The binder covers a patch of methionyl-tRNA formyltransferase made of two helical stretches and their adjoining loops, where methionines and tryptophans offer a largely nonpolar surface. The binder is a 121-residue nanobody. Every structure and every effect on binding described here is predicted by computation, not measured.

Target sequence: MLDKAMAEFKLSESAAHIHNWVRGMNPWPGAWFMTAGGKKIKVMECRVAPSHGEAPGTVLATKPLTVACGEGAVQLLHVVPEGKKPMDGTSFAAGLRLKTGDSL

Starting nanobody: QVQLQESGGGVVGPGGSLRLACAFSGRTISDYILAWFRQTPGEERDFVAAIIWSIGVSSYGDFVEGRFTITRDNAKNTVNLQMNFLKPEDTADYYCAAARKGSGPSGTFYWGQGTQVTVSS

Backbone model:
Amino acid sequence: MLDKAMAEFKLSESAAHIHNWVRGMNPWPGAWFMTAGGKKIKVMECRVAPSHGEAPGTVLATKPLTVACGEGAVQLLHVVPEGKKPMDGTSFAAGLRLKTGDSL
Amino acid sequence: QVQLQESGGGVVGPGGSLRLACAFSGRTISDYILAWFRQTPGEERDFVAAIIWSIGVSSYGDFVEGRFTITRDNAKNTVNLQMNFLKPEDTADYYCAAARKGSGPSGTFYWGQGTQVTVSS
Repeated sequence: MLDKAMAEFKLSESAAHIHNWVRGMNPWPGAWFMTAGGKKIKVMECRVAPSHGEAPGTVLATKPLTVACGEGAVQLLHVVPEGKKPMDGTSFAAGLRLKTGDSL
Repeated sequence: QVQLQESGGGVVGPGGSLRLACAFSGRTISDYILAWFRQTPGEERDFVAAIIWSIGVSSYGDFVEGRFTITRDNAKNTVNLQMNFLKPEDTADYYCAAARKGSGPSGTFYWGQGTQVTVSS
């Protein structure tokens, strides 16, 4: 049985680290993080983006969904929320009604 | 055909350090994710650390709290776990594990035989 903790990353890590982890862990075993609300989100594709020192998890934009990390930010381009089909990050953000400044 | 052999376990006082090593053979190591898990009797294995061999990116279990470091040695095909500031709670059998990237949910985790770490006063 694959230990799910091995695949987890934290938004408190740097965007560069997260980007490398996502690329290295896909397509299997995958890479995922837990939202503040306790939702498990697999990340299939992301891109590094700048930030201005916001707390990790802060939504910086929703089109594309852009989230602050410990250093920098990541654009979450393709995700698989637990129990759901793959979707782009913009659709994911819309489904959660996320706004700039929210905590993901 | 993957073979994993742990070494470096032992007995150490609280606050002490140990360095574990895991030798990988039998396949091309760059296709693998290498990891350390630990287990106490009667409990499930706990994730300690993992490294994606090909790119050197690593991750850690929450209980590690910055105390352990996983590294790779390309020349020796080994993965090391430097353990610092050891606590009695770190007492366990430590297992090296390997999983082939891209093998899917039915993929096999390969396990070493384990090496005992005992932290005692």

Numbering runs sequentially along each chain, without an antibody numbering scheme. At the start, the nanobody's Ile33, Phe47, Ala50 and Phe109 gather around target Met6. Its CDR2 loop lies against the helix carrying target Trp21, and its CDR3 loop meets target Trp28. Each mutant is built on the best design so far, the incumbent, and compared with it.

## Mutant 1: G104P

The G104P mutant is predicted to bind worse than the incumbent. Gly104, in CDR3, hydrogen-bonds through its backbone to target Trp28. Proline restricts the backbone and lacks an amide hydrogen, which may disturb this arrangement, but the mutant has no reliable pose to inspect.

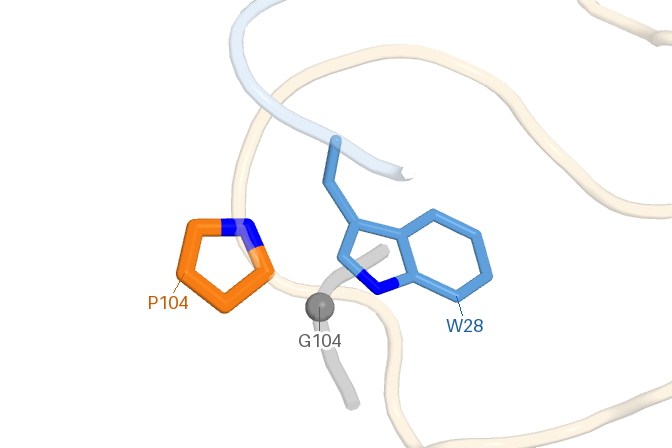
G104P laid onto the incumbent's pose near target Trp28, with the old side chain gray, the new one orange and the target blue. Each close-up shows one of several predicted models, with close polar atoms joined by dashes; the description keeps to bonds found in a majority of the models.

## Mutant 2: G104W

Compared with the incumbent, the binder carrying G104W shows a loss of predicted affinity. It cannot be placed with confidence, so the fate of the bond to target Trp28 is unknown. Since two very different replacements lose, this position may need glycine's smallness or flexibility.

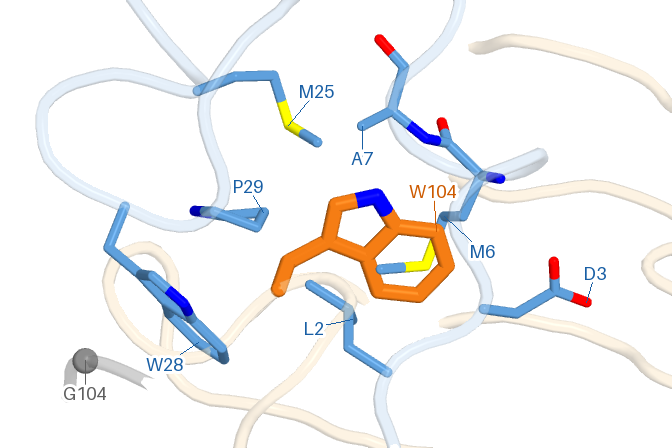
G104W laid onto the incumbent's pose, among target residues including Met6, Met25 and Trp28.

## Mutant 3: I33A and F109M

Computed affinity after I33A and F109M turns out lower. Ile33 in CDR1 rests against target Met6, Met25 and Pro29, and Phe109 in CDR3 against target Leu2 and Met6. Both replacements plausibly thin this hydrophobic cluster, but the new pose is uncertain and neither can be blamed alone.

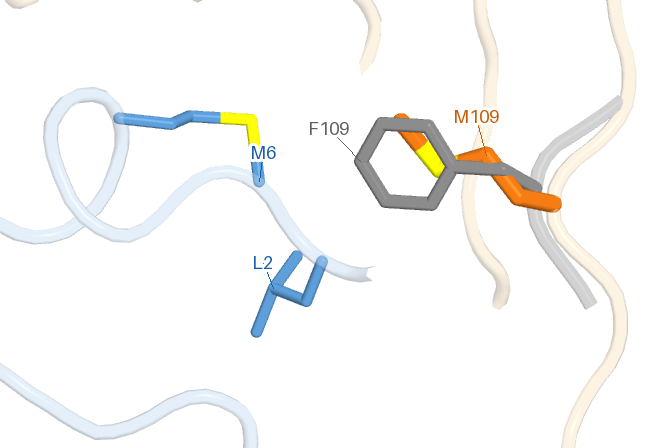
F109M laid onto the incumbent's pose, beside target Leu2 and Met6.

## Mutant 4: A50L

Set against the incumbent, A50L is judged worse in modelled binding. Ala50 in CDR2 already reaches target Met6 with only a methyl group. Leucine probably overfills the space, although no dependable pose emerges to confirm it.

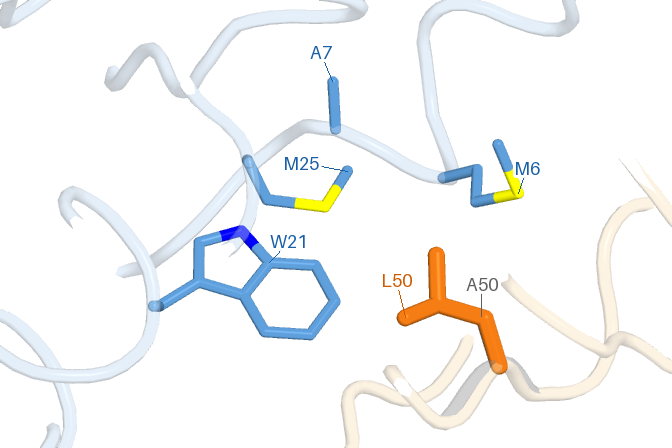
A50L laid onto the incumbent's pose, with target Met6, Ala7, Trp21 and Met25.

## Mutant 5: V57N and K101M

The binder carrying V57N and K101M loses predicted affinity. Val57 in CDR2 lies against the rings of target His17 and Trp21, while Lys101 in CDR3 only grazes target Gly24 and Trp28. One replacement makes a nonpolar contact polar and the other removes a charge. Either could matter, and the mutant's placement is unresolved.

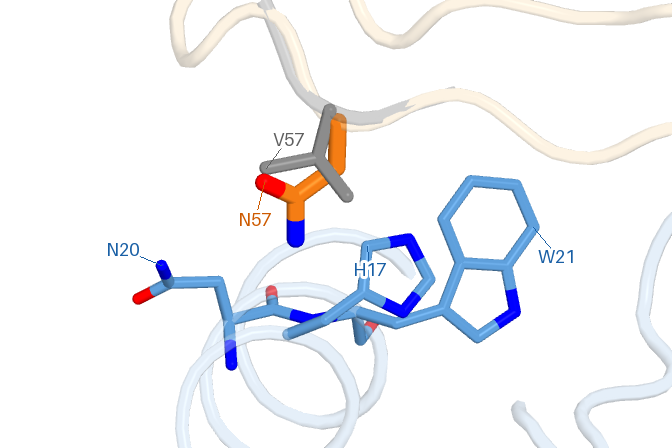
V57N laid onto the incumbent's pose, with target His17, Asn20 and Trp21.

## Mutant 6: K101G

Modelled affinity following K101G is lower. The light contacts of Lys101 with target Gly24 and Trp28 hardly explain this, and the mutant has no trustworthy pose. Glycine may loosen CDR3, or lysine may contribute more than those contacts suggest. The starting design remains the incumbent.

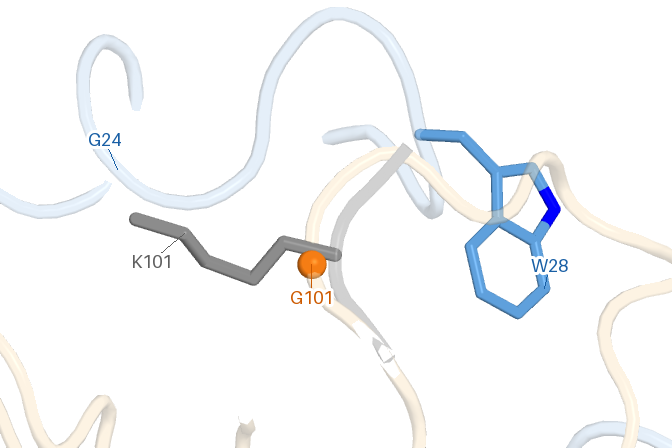
K101G laid onto the incumbent's pose, near target Gly24 and Trp28.

## Mutant 7: S59A and P105T

The mutant with S59A and P105T is predicted to bind better, and both replacements are carried forward. In CDR2, Ala59 sits against target Trp21 as serine did, and shedding the hydroxyl may suit that aromatic surface. In CDR3, Thr105 only brushes target Trp28, where proline packed, and binder Gly104 loses its hydrogen bond to that residue. The pair gains despite these losses, but the credit cannot be divided.

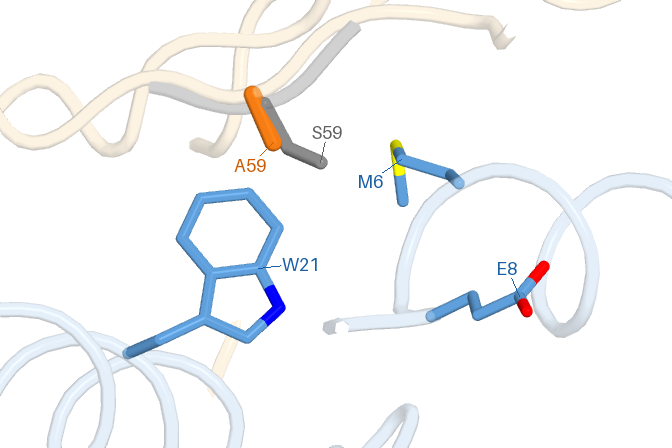
S59A with target Met6, Glu8 and Trp21.

## Mutant 8: S54A

Relative to the incumbent, the binder carrying S54A shows essentially no change in predicted affinity, and it is not kept. Neither serine nor alanine at this CDR2 position holds a steady contact with the target. Elsewhere, the backbone hydrogen bond between binder Gly102 and target Trp28 disappears without evident net cost.

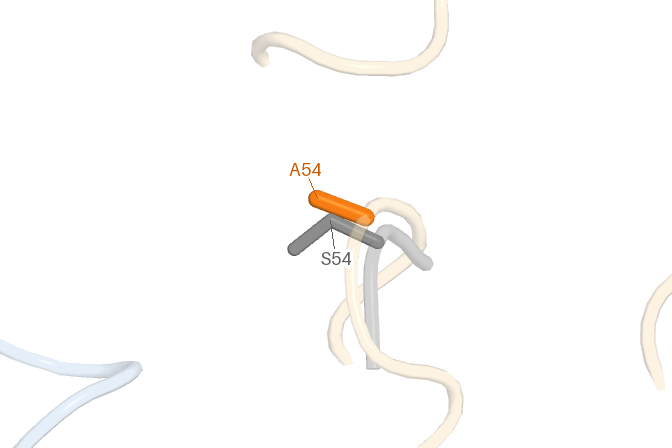
S54A, with no target residue close enough to draw.

## Mutant 9: S58T

Computed affinity after S58T comes out lower. Ser58 in CDR2 skims target His17 and Trp21, whereas Thr58 makes a backbone hydrogen bond to His17. The contacts do not explain the loss, and they show that an added hydrogen bond need not improve a design.

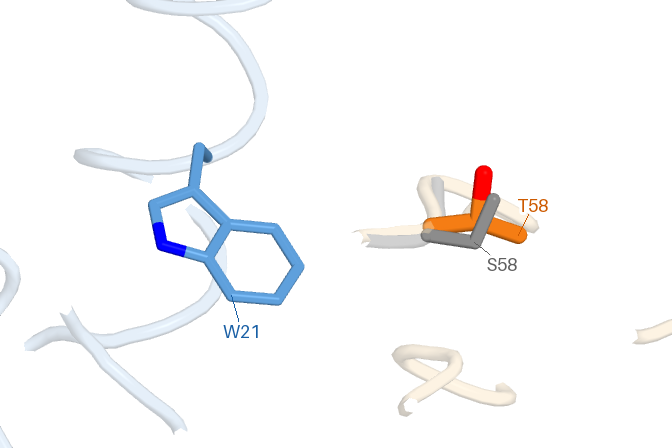
S58T beside target Trp21.

## Mutant 10: R100S

The R100S mutant is judged better in predicted binding and becomes the incumbent. Arginine and serine at this CDR3 position both make only marginal contact with target Trp28. Any benefit is probably indirect, perhaps from relieving the loop of a bulky, charged side chain.

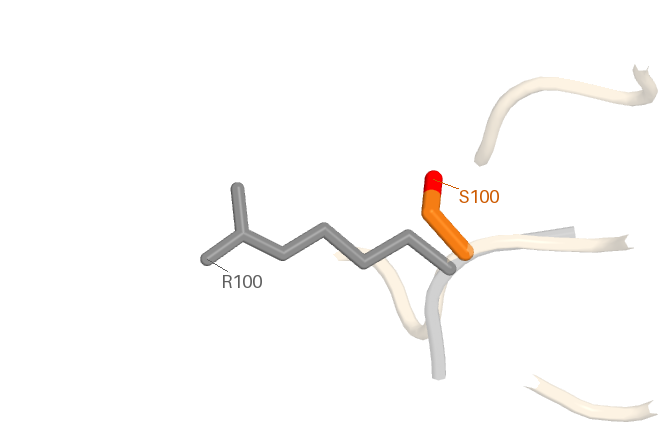
R100S, with no target residue near enough to show.

## Mutant 11: I55Y

The binder carrying I55Y gains predicted affinity, and the replacement is kept. Ile55 in CDR2 contacts target Asn20, while Tyr55 extends to Arg23 and Gly24 as well. The broad ring seems to cover another turn of the helix, with a hydroxyl suited to these polar surroundings. Binder Lys101 also gains contact with target Pro27.

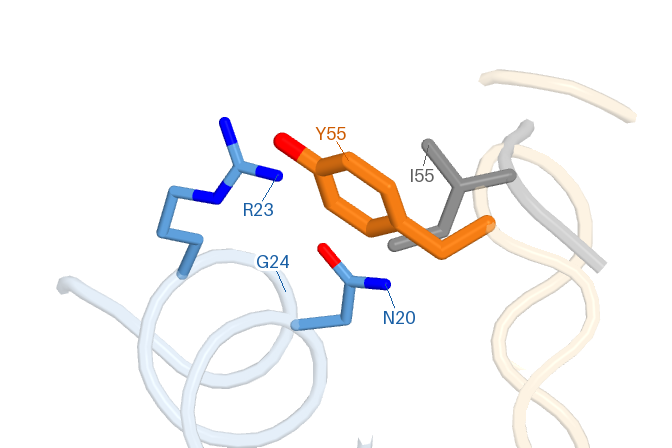
I55Y with target Asn20, Arg23 and Gly24.

## Mutant 12: V57R

Modelled affinity following V57R turns out far lower. In the incumbent, Val57 nestles against target Asn20 and Trp21, but the mutant cannot be positioned reliably. A long, charged side chain probably fits poorly here, in keeping with the earlier loss that included asparagine at this site.

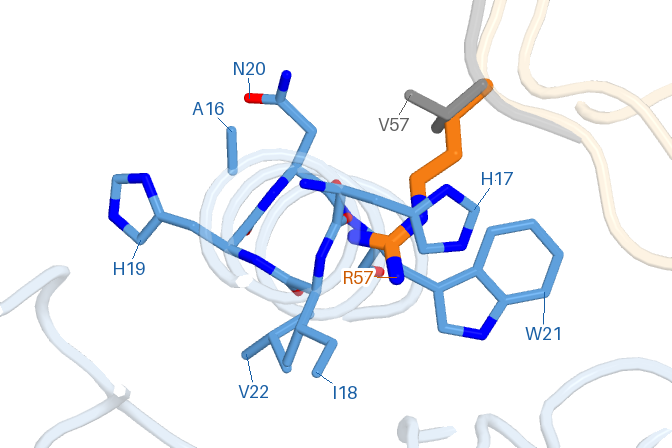
V57R laid onto the incumbent's pose, along target Ala16 to Val22.

## Mutant 13: S100I

Against the incumbent, S100I is predicted to bind worse. The faint contact of Ser100 with target Trp28 does not persist with isoleucine, and neighbouring Lys101 leaves target Pro27. Serine has now outperformed both arginine and isoleucine, suggesting that a small residue helps CDR3 settle.

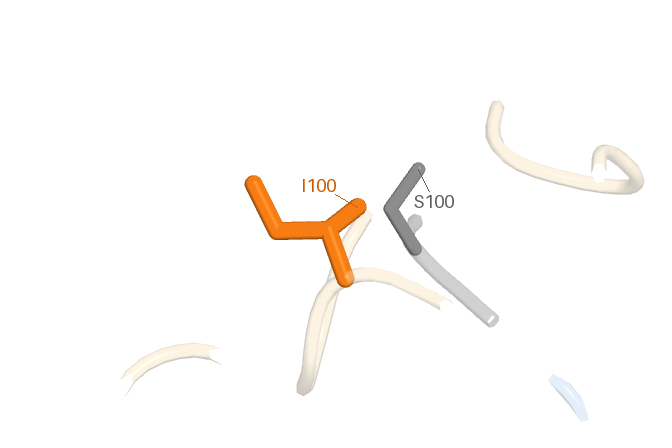
S100I, with no target residue within drawing distance.

## Mutant 14: A99F

The binder carrying A99F shows a large loss of predicted affinity. Ala99 in CDR3 sits directly against target Trp28. Two aromatic rings can stack if there is room, but phenylalanine more likely crowds the tryptophan here. No convincing pose is available to check this.

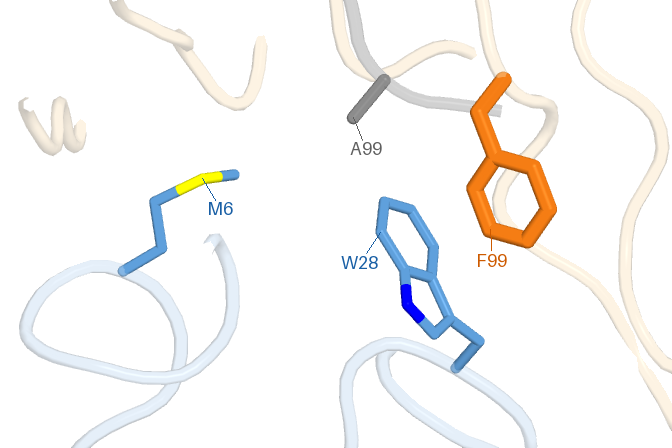
A99F with target Met6 and Trp28.

## Mutant 15: I52L

Computed affinity after I52L is about unchanged, so Ile52 stays. Both isomers pack from CDR2 against target Trp21, Gly24 and Met25, and in the mutant binder Val57 also reaches target His17. The site appears to accept either branching pattern at this nonpolar volume.

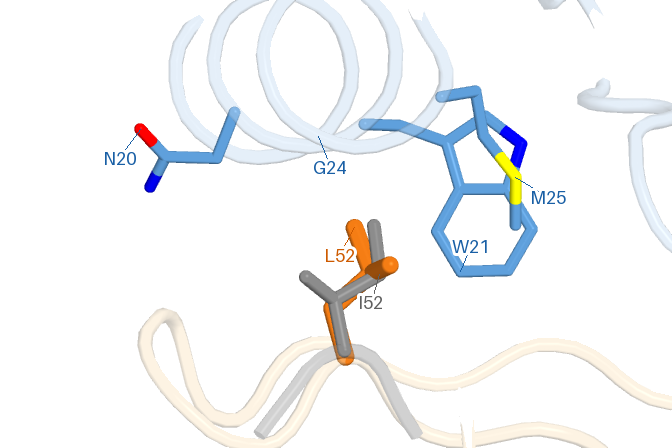
I52L with target Asn20, Trp21, Gly24 and Met25.

## Mutant 16: A35L

The A35L mutant is judged far worse in modelled binding. Ala35, at the end of CDR1, only just reaches target Met6, and the leucine version has no well-defined pose. A light contact need not mean spare room: as at position 50, leucine may crowd the residues that receive the methionine.

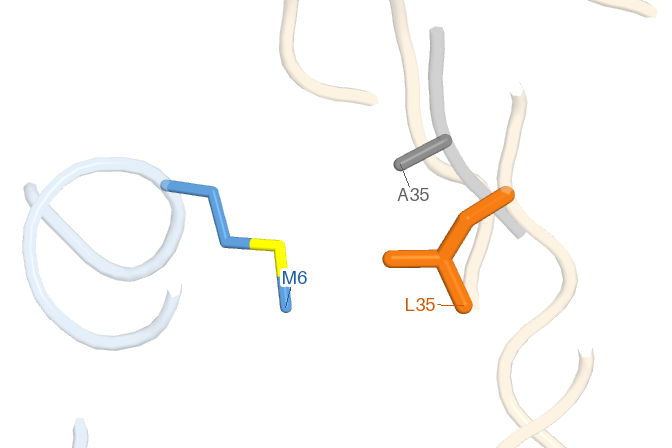
A35L beside target Met6.

## Mutant 17: K101S

Compared with the incumbent, the binder carrying K101S suffers a large drop in predicted affinity. By now Lys101 lies against target Asn26 and Pro27 and hydrogen-bonds to the Asn26 backbone. The mutant's pose is uncertain, but serine, like glycine before it, presumably lacks the reach to engage this loop.

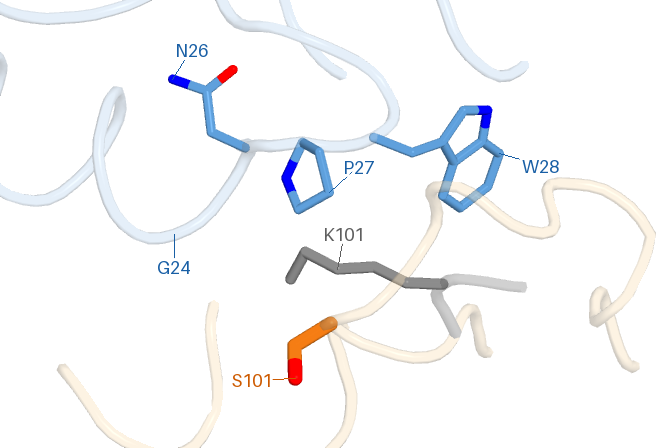
K101S laid onto the incumbent's pose, with target Gly24, Asn26, Pro27 and Trp28.

## Mutant 18: S54A

Predicted affinity following S54A turns out higher this time, and the replacement is carried forward. Position 54 still has no lasting target contact with either side chain, so the contacts offer no explanation. The incumbent has acquired R100S and the adjacent I55Y since the earlier neutral result, so the effect may depend on that background.

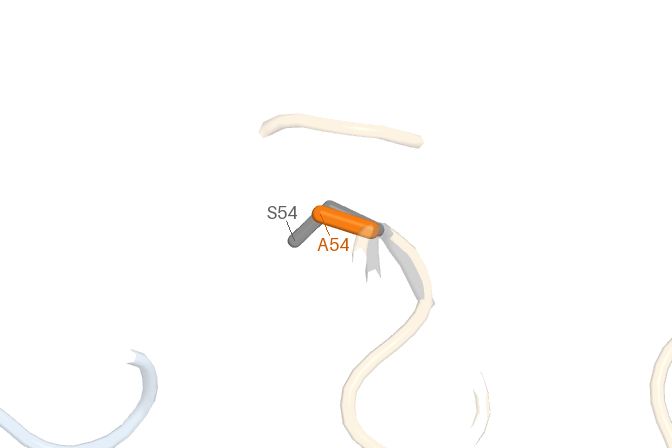
S54A, with no target residue close enough to appear.

## Mutant 19: G107Y

The G107Y mutant is predicted to bind far worse than the incumbent. Gly107 in CDR3 scarcely meets target Trp28, whereas tyrosine packs against it, but binder Lys101 loses its packing on target Asn26. The new contact may come at the price of reshaping CDR3.

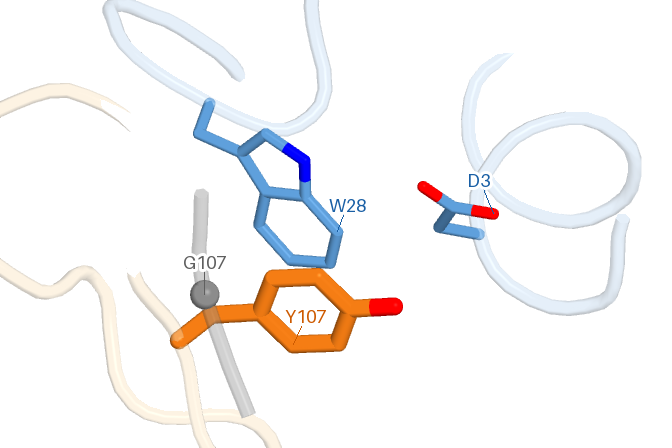
G107Y with target Asp3 and Trp28.

## What the target wants

The best design carries S54A, I55Y, S59A, R100S and P105T. It is predicted to bind far better than the start, and its interface is modelled with confidence.

Final nanobody: QVQLQESGGGVVGPGGSLRLACAFSGRTISDYILAWFRQTPGEERDFVAAIIWAYGVSAYGDFVEGRFTITRDNAKNTVNLQMNFLKPEDTADYYCAAASKGSGTSGTFYWGQGTQVTVSS

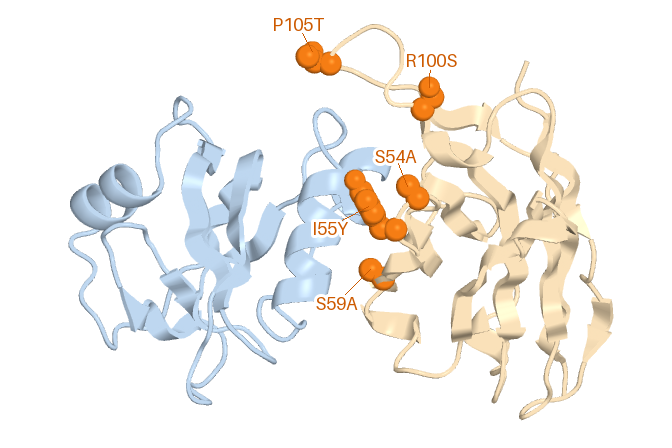
The final complex, with the target pale blue, the binder pale orange and the side chains that differ from the start as orange spheres.

The predictions favor a hydrophobic cradle for target Leu2 and Met6, built from binder Ile33, Phe37, Phe47, Ala50, Phe109 and Trp111. Along the target's Trp21 helix, they favor nonpolar binder residues: isoleucine or leucine at 52, valine at 57 and alanine at 59, the last tested only together with Thr105. Binder Tyr55 extends this coverage to target Arg23 and Gly24.

At the target's following loop, the models favor a small binder Ala99 against Trp28 and a long Lys101, which finally hydrogen-bonds to the backbone of target Gly24 and Asn26. Binder Asp62 forms a salt bridge with target Lys10, although no mutant tests it. Small residues at binder positions 54 and 100 seem to help indirectly.

The predictions argue against adding bulk at binder Ala35, Ala50 and Ala99, replacing Gly104 or Gly107 with large or rigid residues, shortening Lys101, or placing arginine at 57. A substantially larger side chain pays off only at position 55, where there appears to be more helix to cover.